# Reading the interface between a minibinder and a hotdog fold thioesterase

The starting design is an 88-residue helical minibinder, modelled with its third and fourth helices lying against a hotdog fold thioesterase from Erythrobacteraceae.

Target sequence: MGLRMLDQHMNYRDMAHGGVLSTFADVAMSWQVHASEDPPLPVSTITLAVNFLAPARLGDWLVADMRIDRLGKRVAYCSGHILRGEEVLATATASFAVIRRI

Starting binder sequence: SEYLDEETIEELAELFIRALRRLREARDDGGSDDEVDKILAEFAEKLIEVSGINEPSADAIALLVEILADSGGSPEDEVAFFISFLSQ

Modelled complex:
Amino acid sequence: MGLRMLDQHMNYRDMAHGGVLSTFADVAMSWQVHASEDPPLPVSTITLAVNFLAPARLGDWLVADMRIDRLGKRVAYCSGHILRGEEVLATATASFAVIRRI
Amino acid sequence: SEYLDEETIEELAELFIRALRRLREARDDGGSDDEVDKILAEFAEKLIEVSGINEPSADAIALLVEILADSGGSPEDEVAFFISFLSQ
């Protein structure tokens, strides 16, 4: 999953807002769980933790390299990286409530 | 409610496909932010009308559309995800 850094993503120092990267990580990991089944598996974010290692800048192409670490009956766990080429800009971990109808 | 009928989901999926196509065209052409904003405003207005979600900003919707543009999923699955994600 990829995202192009646009002008509206930038703060006053020409670096992407941390909230933009956090949303990207949350969506990318949530989508991985949601799309893991057919019909899709609804989820709700329980926790999200992001470490910002280096800034993203205008025009950067970011790739979310995320994985499902565990898909349980009620909770899914995900982790991964936000990359610019080979450089890790952020690390992320998350847990999701898995919404299954009984 | 979170349970939309098939006709409503299909209508949202068509609007979502149009938004993605226009966003890609605007990016490829170095395009006008005004065109992208109009497309996203139309999608946001329809989404709010049919879903009952009444709080997402245009900026939040735009970011989610841009992220989902590269998901590789079907339009219907992407719309279902979009609604679920915004309902959190």

On the binder's helix 3, L63 and I67 cover a largely nonpolar patch that includes target L3, T23 and V27. On helix 4, F81 sits against a target helix near W31, and the binder's last residue, Q88, reaches target S44 and T45. All structures and binding outcomes here are computer predictions rather than measurements.

## Helices 3 and 4

The first variant is L64T/A80E/F81S/S84V. Binder F81 lies against target V27, S30, W31 and H34, while L64 only grazes target T23 and V27, A80 grazes H34, and S84 grazes P42 and V43. Is the prediction a gain, a loss or a wash?

A loss, and the model cannot place the binder with confidence. Removing the broad F81 ring is a plausible cause, though the four edits cannot be separated.

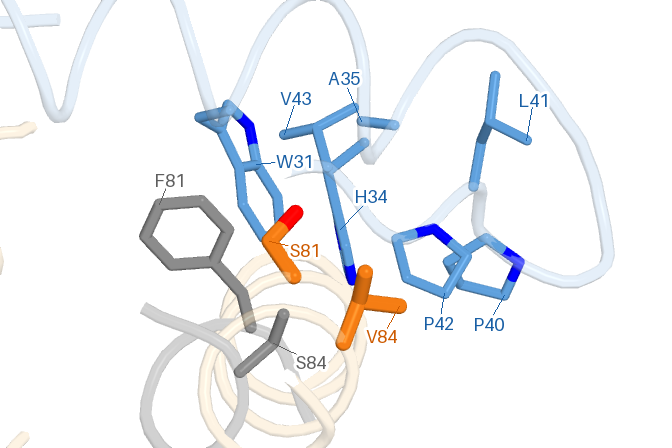
F81S and S84V laid onto the earlier pose near target W31, H34, P42 and V43, with old side chains gray, new ones orange and target residues blue. Dashes in these pictures mark polar contacts in a single prediction; the text follows the consensus of the predictions, so the two can differ.

Binder D77, on helix 4, touches target P40. Is D77T predicted to bind worse than the starting design?

Yes, and no reliable pose emerges. Threonine is uncharged and branches close to the backbone, so it may be a poor substitute for a small carboxylate here.

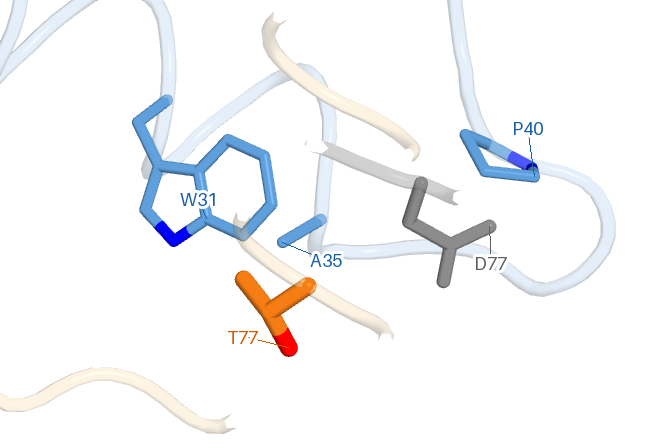
D77T laid onto the earlier pose near target W31, A35 and P40.

Binder D70, on helix 3, hydrogen-bonds to the backbone of target G2. Should D70L strengthen or weaken predicted binding?

It weakens it and leaves the placement uncertain. A leucine side chain cannot accept a hydrogen bond, which suggests that this exposed strand prefers a polar partner.

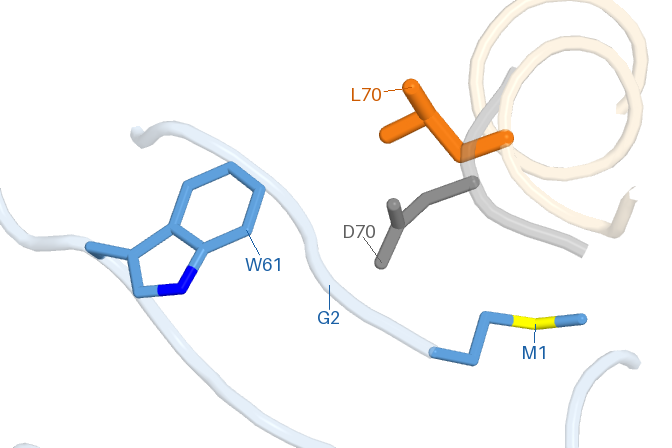
D70L beside target M1, G2 and W61.

Binder I67 nestles among target M1, L3, T23, F24 and V27. Which word fits the predicted binding of I67W, stronger or weaker?

Weaker, with no trustworthy pose. The site is hydrophobic, but the rigid indole is probably too large for it.

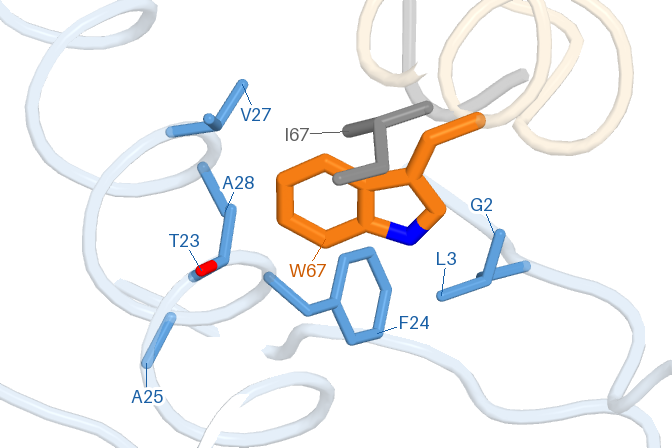
I67W laid onto the earlier pose near target L3, T23, F24 and V27.

## The Q8 edge and the W31 face

Binder A41, on helix 2, has no lasting contact with the target. Is A41R a predicted gain, loss or wash?

A large gain, making this the best design so far. R41 reaches target Q8, binder D37 hydrogen-bonds to the Q8 backbone, and binder D33 meets target R4 and L6. A few contacts fade, including binder I67 with target T23. The longer side chain seems to bring helix 2 into the interface.

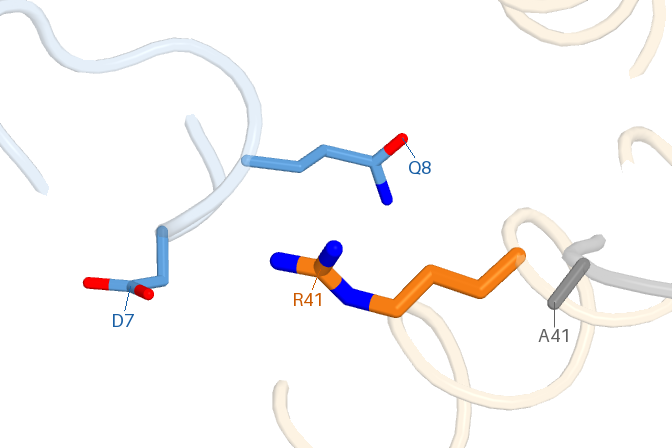
A41R near target D7 and Q8, with the old binder laid onto the new pose.

Binder E78, on helix 4, rests against target W31. Is E78I expected to bind worse than the best design so far?

Yes, far worse. I78 still touches W31, and small contacts appear nearby, but helix 2 loses contacts with target R4 and Q8. The branched side chain may nudge the binder enough to loosen that distant edge.

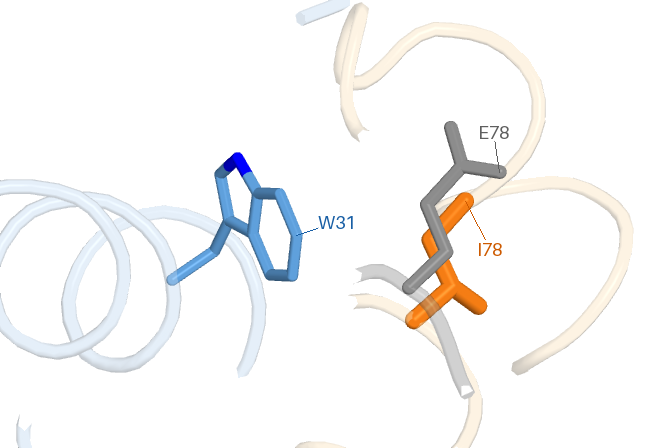
E78I beside target W31.

Next comes D37S/R41Y/E66Q/D70E. Binder D37 hydrogen-bonds to target Q8, and R41 leans on the same residue. On helix 3, E66 touches target L3 and R4 and bonds to the R4 backbone, while D70 bonds to the G2 backbone and touches W61. Does the set strengthen or weaken predicted binding?

It strengthens it, and all four edits are carried forward. S37 keeps a hydrogen bond to Q8, Y41 lies against Q8, and Q66 retains L3 and the R4 backbone bond. E70 rests on G2 and W61 without the earlier hydrogen bond, and binder Q88 regains target S44. The contacts do not show which edit is responsible.

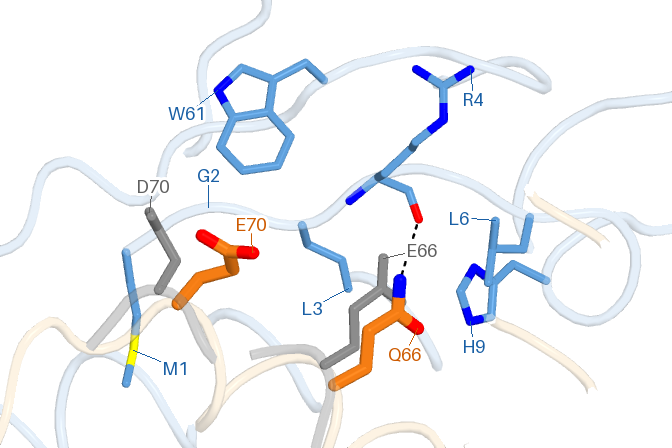
E66Q and D70E near target G2, L3, R4 and W61.

## Along helix 4 and around the target's first strand

Binder S84, on helix 4, only brushes target P42 and V43. Is S84Q predicted to bind more strongly or more weakly?

Neither; it is about equal and is not kept. Q84 fits more closely against both residues and hydrogen-bonds to the V43 backbone, but binder Q88 loses target S44. The changes may offset each other.

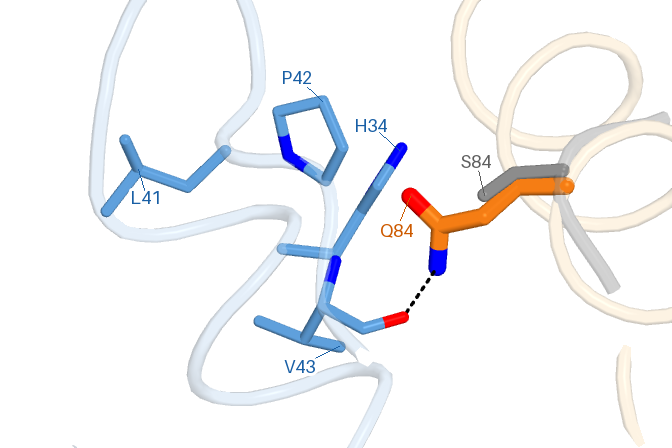
S84Q near target H34, P42 and V43.

In Q66S/E70D/D77E/F81L, binder Q66 starts out engaging target L3 and the R4 backbone, and E70 touches G2 and W61. Binder D77 meets target W31 and P40, and F81 spans V27, S30, W31 and H34. Is this a predicted gain, loss or wash?

A large loss, with no dependable pose. Shorter side chains on helix 3, the missing aromatic ring and a longer acid at 77 could each contribute.

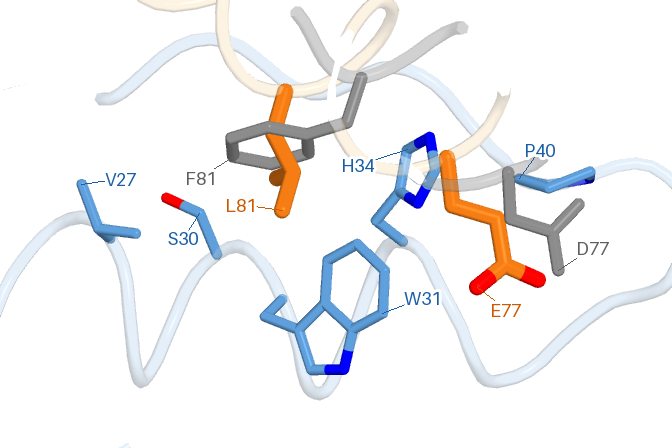
F81L and D77E near target V27, S30, W31, H34 and P40.

Y41L/L68F/E70D/S71G alters binder Y41, which touches target Q8, and E70, which touches G2 and W61. It also replaces binder L68 and the loop residue S71, both against target W31. Is predicted binding worse?

Yes, by a wide margin. F68 keeps W31, but L41 hardly reaches Q8, D70 retains only W61, and G71 has no stable contact. Binder D33, I67 and E78 also lose links to target R4, L3 and W31, respectively. Contact thinning at several sites probably explains more than any one edit.

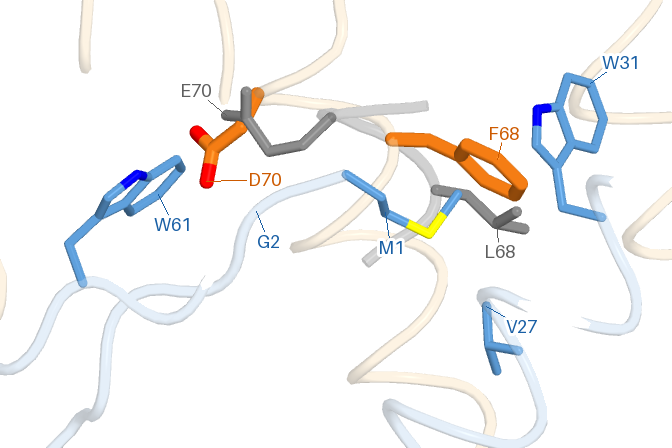
E70D and L68F near target G2, V27, W31 and W61.

Binder I67 now contacts target M1, L3, F24 and V27. Does I67M strengthen or weaken predicted binding?

Neither; it stays about the same, and isoleucine remains. M67 keeps those partners and adds target T23, while binder Q88 loses target S44. Flexible methionine apparently fits where tryptophan does not.

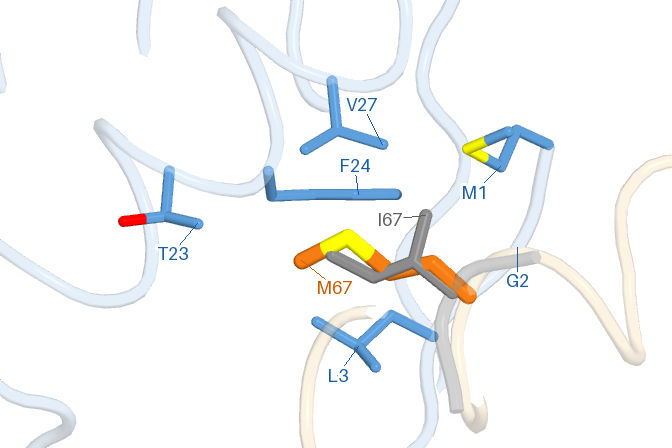
I67M among target M1, L3, T23, F24 and V27.

Binder D33, on helix 2, forms a salt bridge with target R4 and touches L6. Is stronger or weaker the word for the predicted binding of D33S?

Neither, and the edit is not kept. S33 gives up the bridge and only skims L6. An exposed ion pair competes with water, which may be why this one seems dispensable.

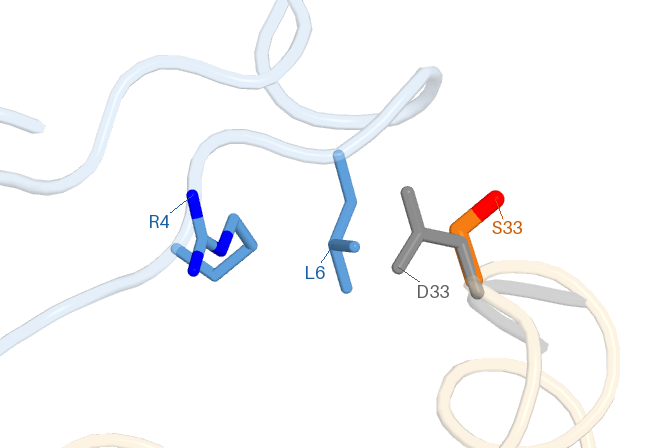
D33S beside target R4 and L6.

I67L returns to the binder isoleucine lodged among target M1, L3, F24 and V27. Does the model expect a gain, a loss or a wash?

A wash, so I67 stays. Leucine keeps the same partners, although binder L63 loses target H9. Moderate size and nonpolar character appear to matter more here than exact shape.

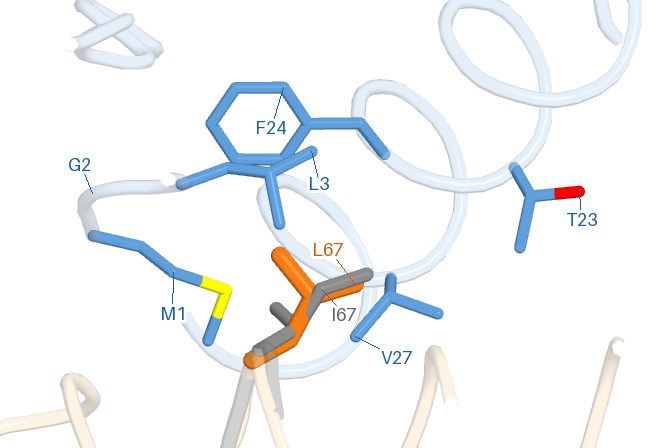
I67L among target M1, L3, F24 and V27.

Binder F85, on helix 4, by now only grazes target V27. Is F85R predicted to bind worse than the best design so far?

No, it is better, and R85 is carried forward. Arginine forms a salt bridge with target D26. The gain likely comes from exchanging an underused hydrophobic ring for a charge that complements the neighboring surface.

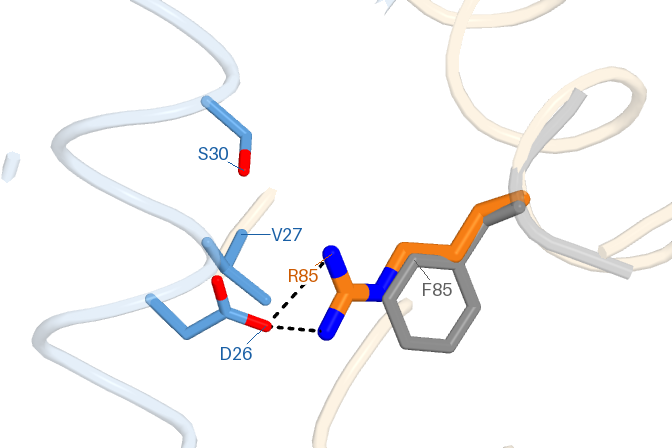
F85R near target D26, V27 and S30.

## The W31 face and the hydrophobic center

E78F puts an aromatic ring where the binder's glutamate leans on target W31. Should predicted binding strengthen or weaken?

It stays about level, and E78 is retained. F78 still touches W31, while binder L68 loses it. Around target R4, binder E70 gains a backbone hydrogen bond, but the D33 salt bridge goes and binder R27 brings a like charge close. Since phenylalanine is tolerated, the earlier trouble with isoleucine more likely reflects shape than lost charge.

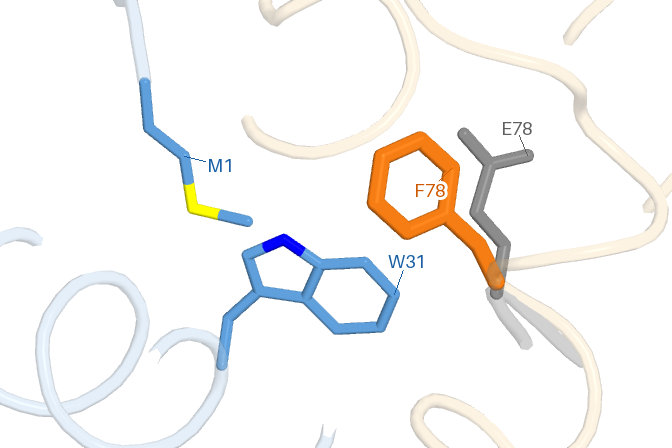
E78F near target M1 and W31.

I67G/E70A/R85L/Q88D replaces binder I67, set among target M1, L3, F24 and V27, and E70, against G2 and W61. It also changes binder R85, paired with target D26, and Q88, which bonds to the V43 backbone and touches S44. Is predicted binding stronger or weaker?

Much weaker, and the model settles on no convincing pose. Glycine would empty the hydrophobic site and leucine cannot form the salt bridge, but the blame cannot be assigned to one edit.

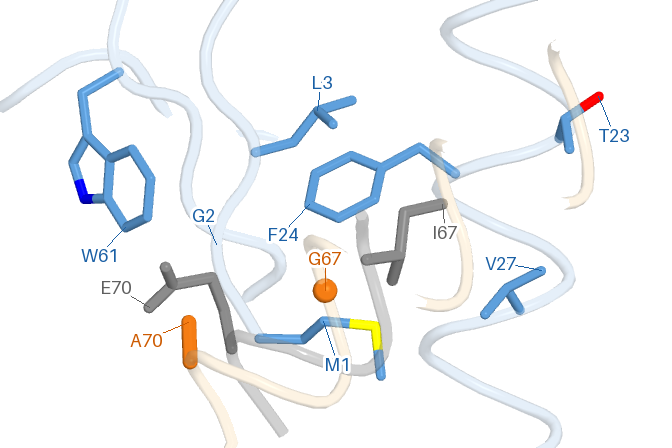
I67G and E70A near target G2, L3, F24, V27 and W61.

In L63I/L64M/F81Q/Q88S, binder L63 begins against target L3, H9, V20 and T23, with L64 against V27. Binder F81 covers target V27, S30, W31 and H34, and Q88 holds the V43 backbone and S44. Is this a predicted gain, loss or wash?

A large loss, without a credible pose. Every variant that replaces F81 fares poorly, which points to its ring, although it is never changed alone.

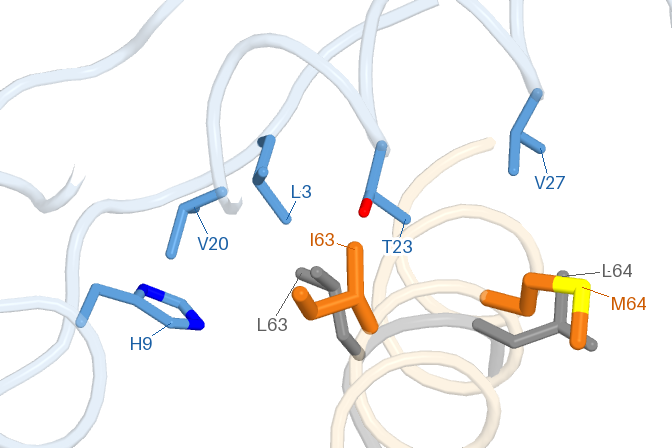
L63I and L64M near target L3, H9, V20, T23 and V27.

Binder D77 now touches target W31 and has a backbone hydrogen bond with H34. Is D77L expected to bind worse?

Yes, far worse. The pose shifts, L77 is left brushing target V27, and binder D33 loses its bridge to target R4. Together with the threonine result, this suggests that aspartate helps set the binder's position, though the contacts do not show how.

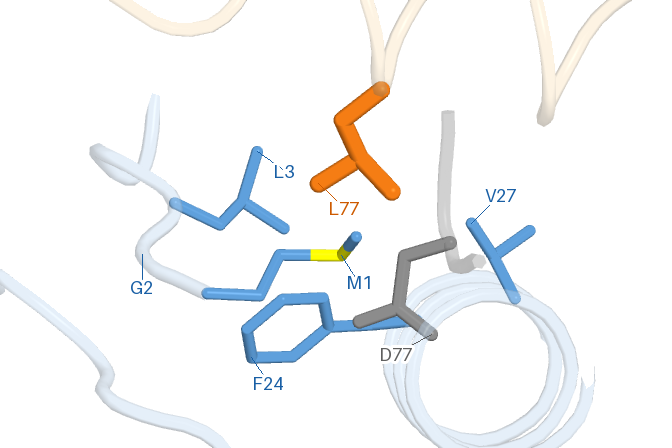
D77L with target M1, L3, F24 and V27, the old binder laid onto the new pose.

## What this target wants

The best design overall carries D37S/A41Y/E66Q/D70E/F85R. It is predicted to bind far better than the start, and its interface is modelled with confidence.

Final binder sequence: SEYLDEETIEELAELFIRALRRLREARDDGGSDDEVSKILYEFAEKLIEVSGINEPSADAIALLVQILAESGGSPEDEVAFFISRLSQ

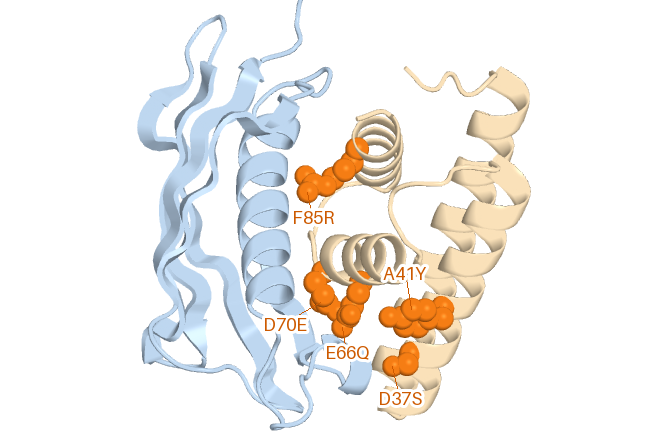
The final complex, with the target pale blue, the binder pale orange and side chains that differ from the start as orange spheres.

The predictions favor a hydrophobic center built from binder L63, L64, I67, L68 and F81, covering the target surface from L3 across V27 to W31. Position 67 suits a medium nonpolar side chain such as isoleucine, leucine or methionine. Keeping the aromatic ring at 81 looks prudent, though that evidence comes from combined edits.

Around this center, they favor a long side chain at binder position 41, arginine or tyrosine, to reach target Q8, and arginine at 85 to pair with target D26. The best design also uses binder S37 and Q66 for hydrogen bonds to target Q8 and the R4 backbone. An acid suits binder position 70, and aspartate suits 77.

The predictions disfavor tryptophan at 67, leucine at 70, threonine or leucine at 77, and isoleucine at 78. Extra contacts alone, as with Q84 or M67, bring no predicted advantage.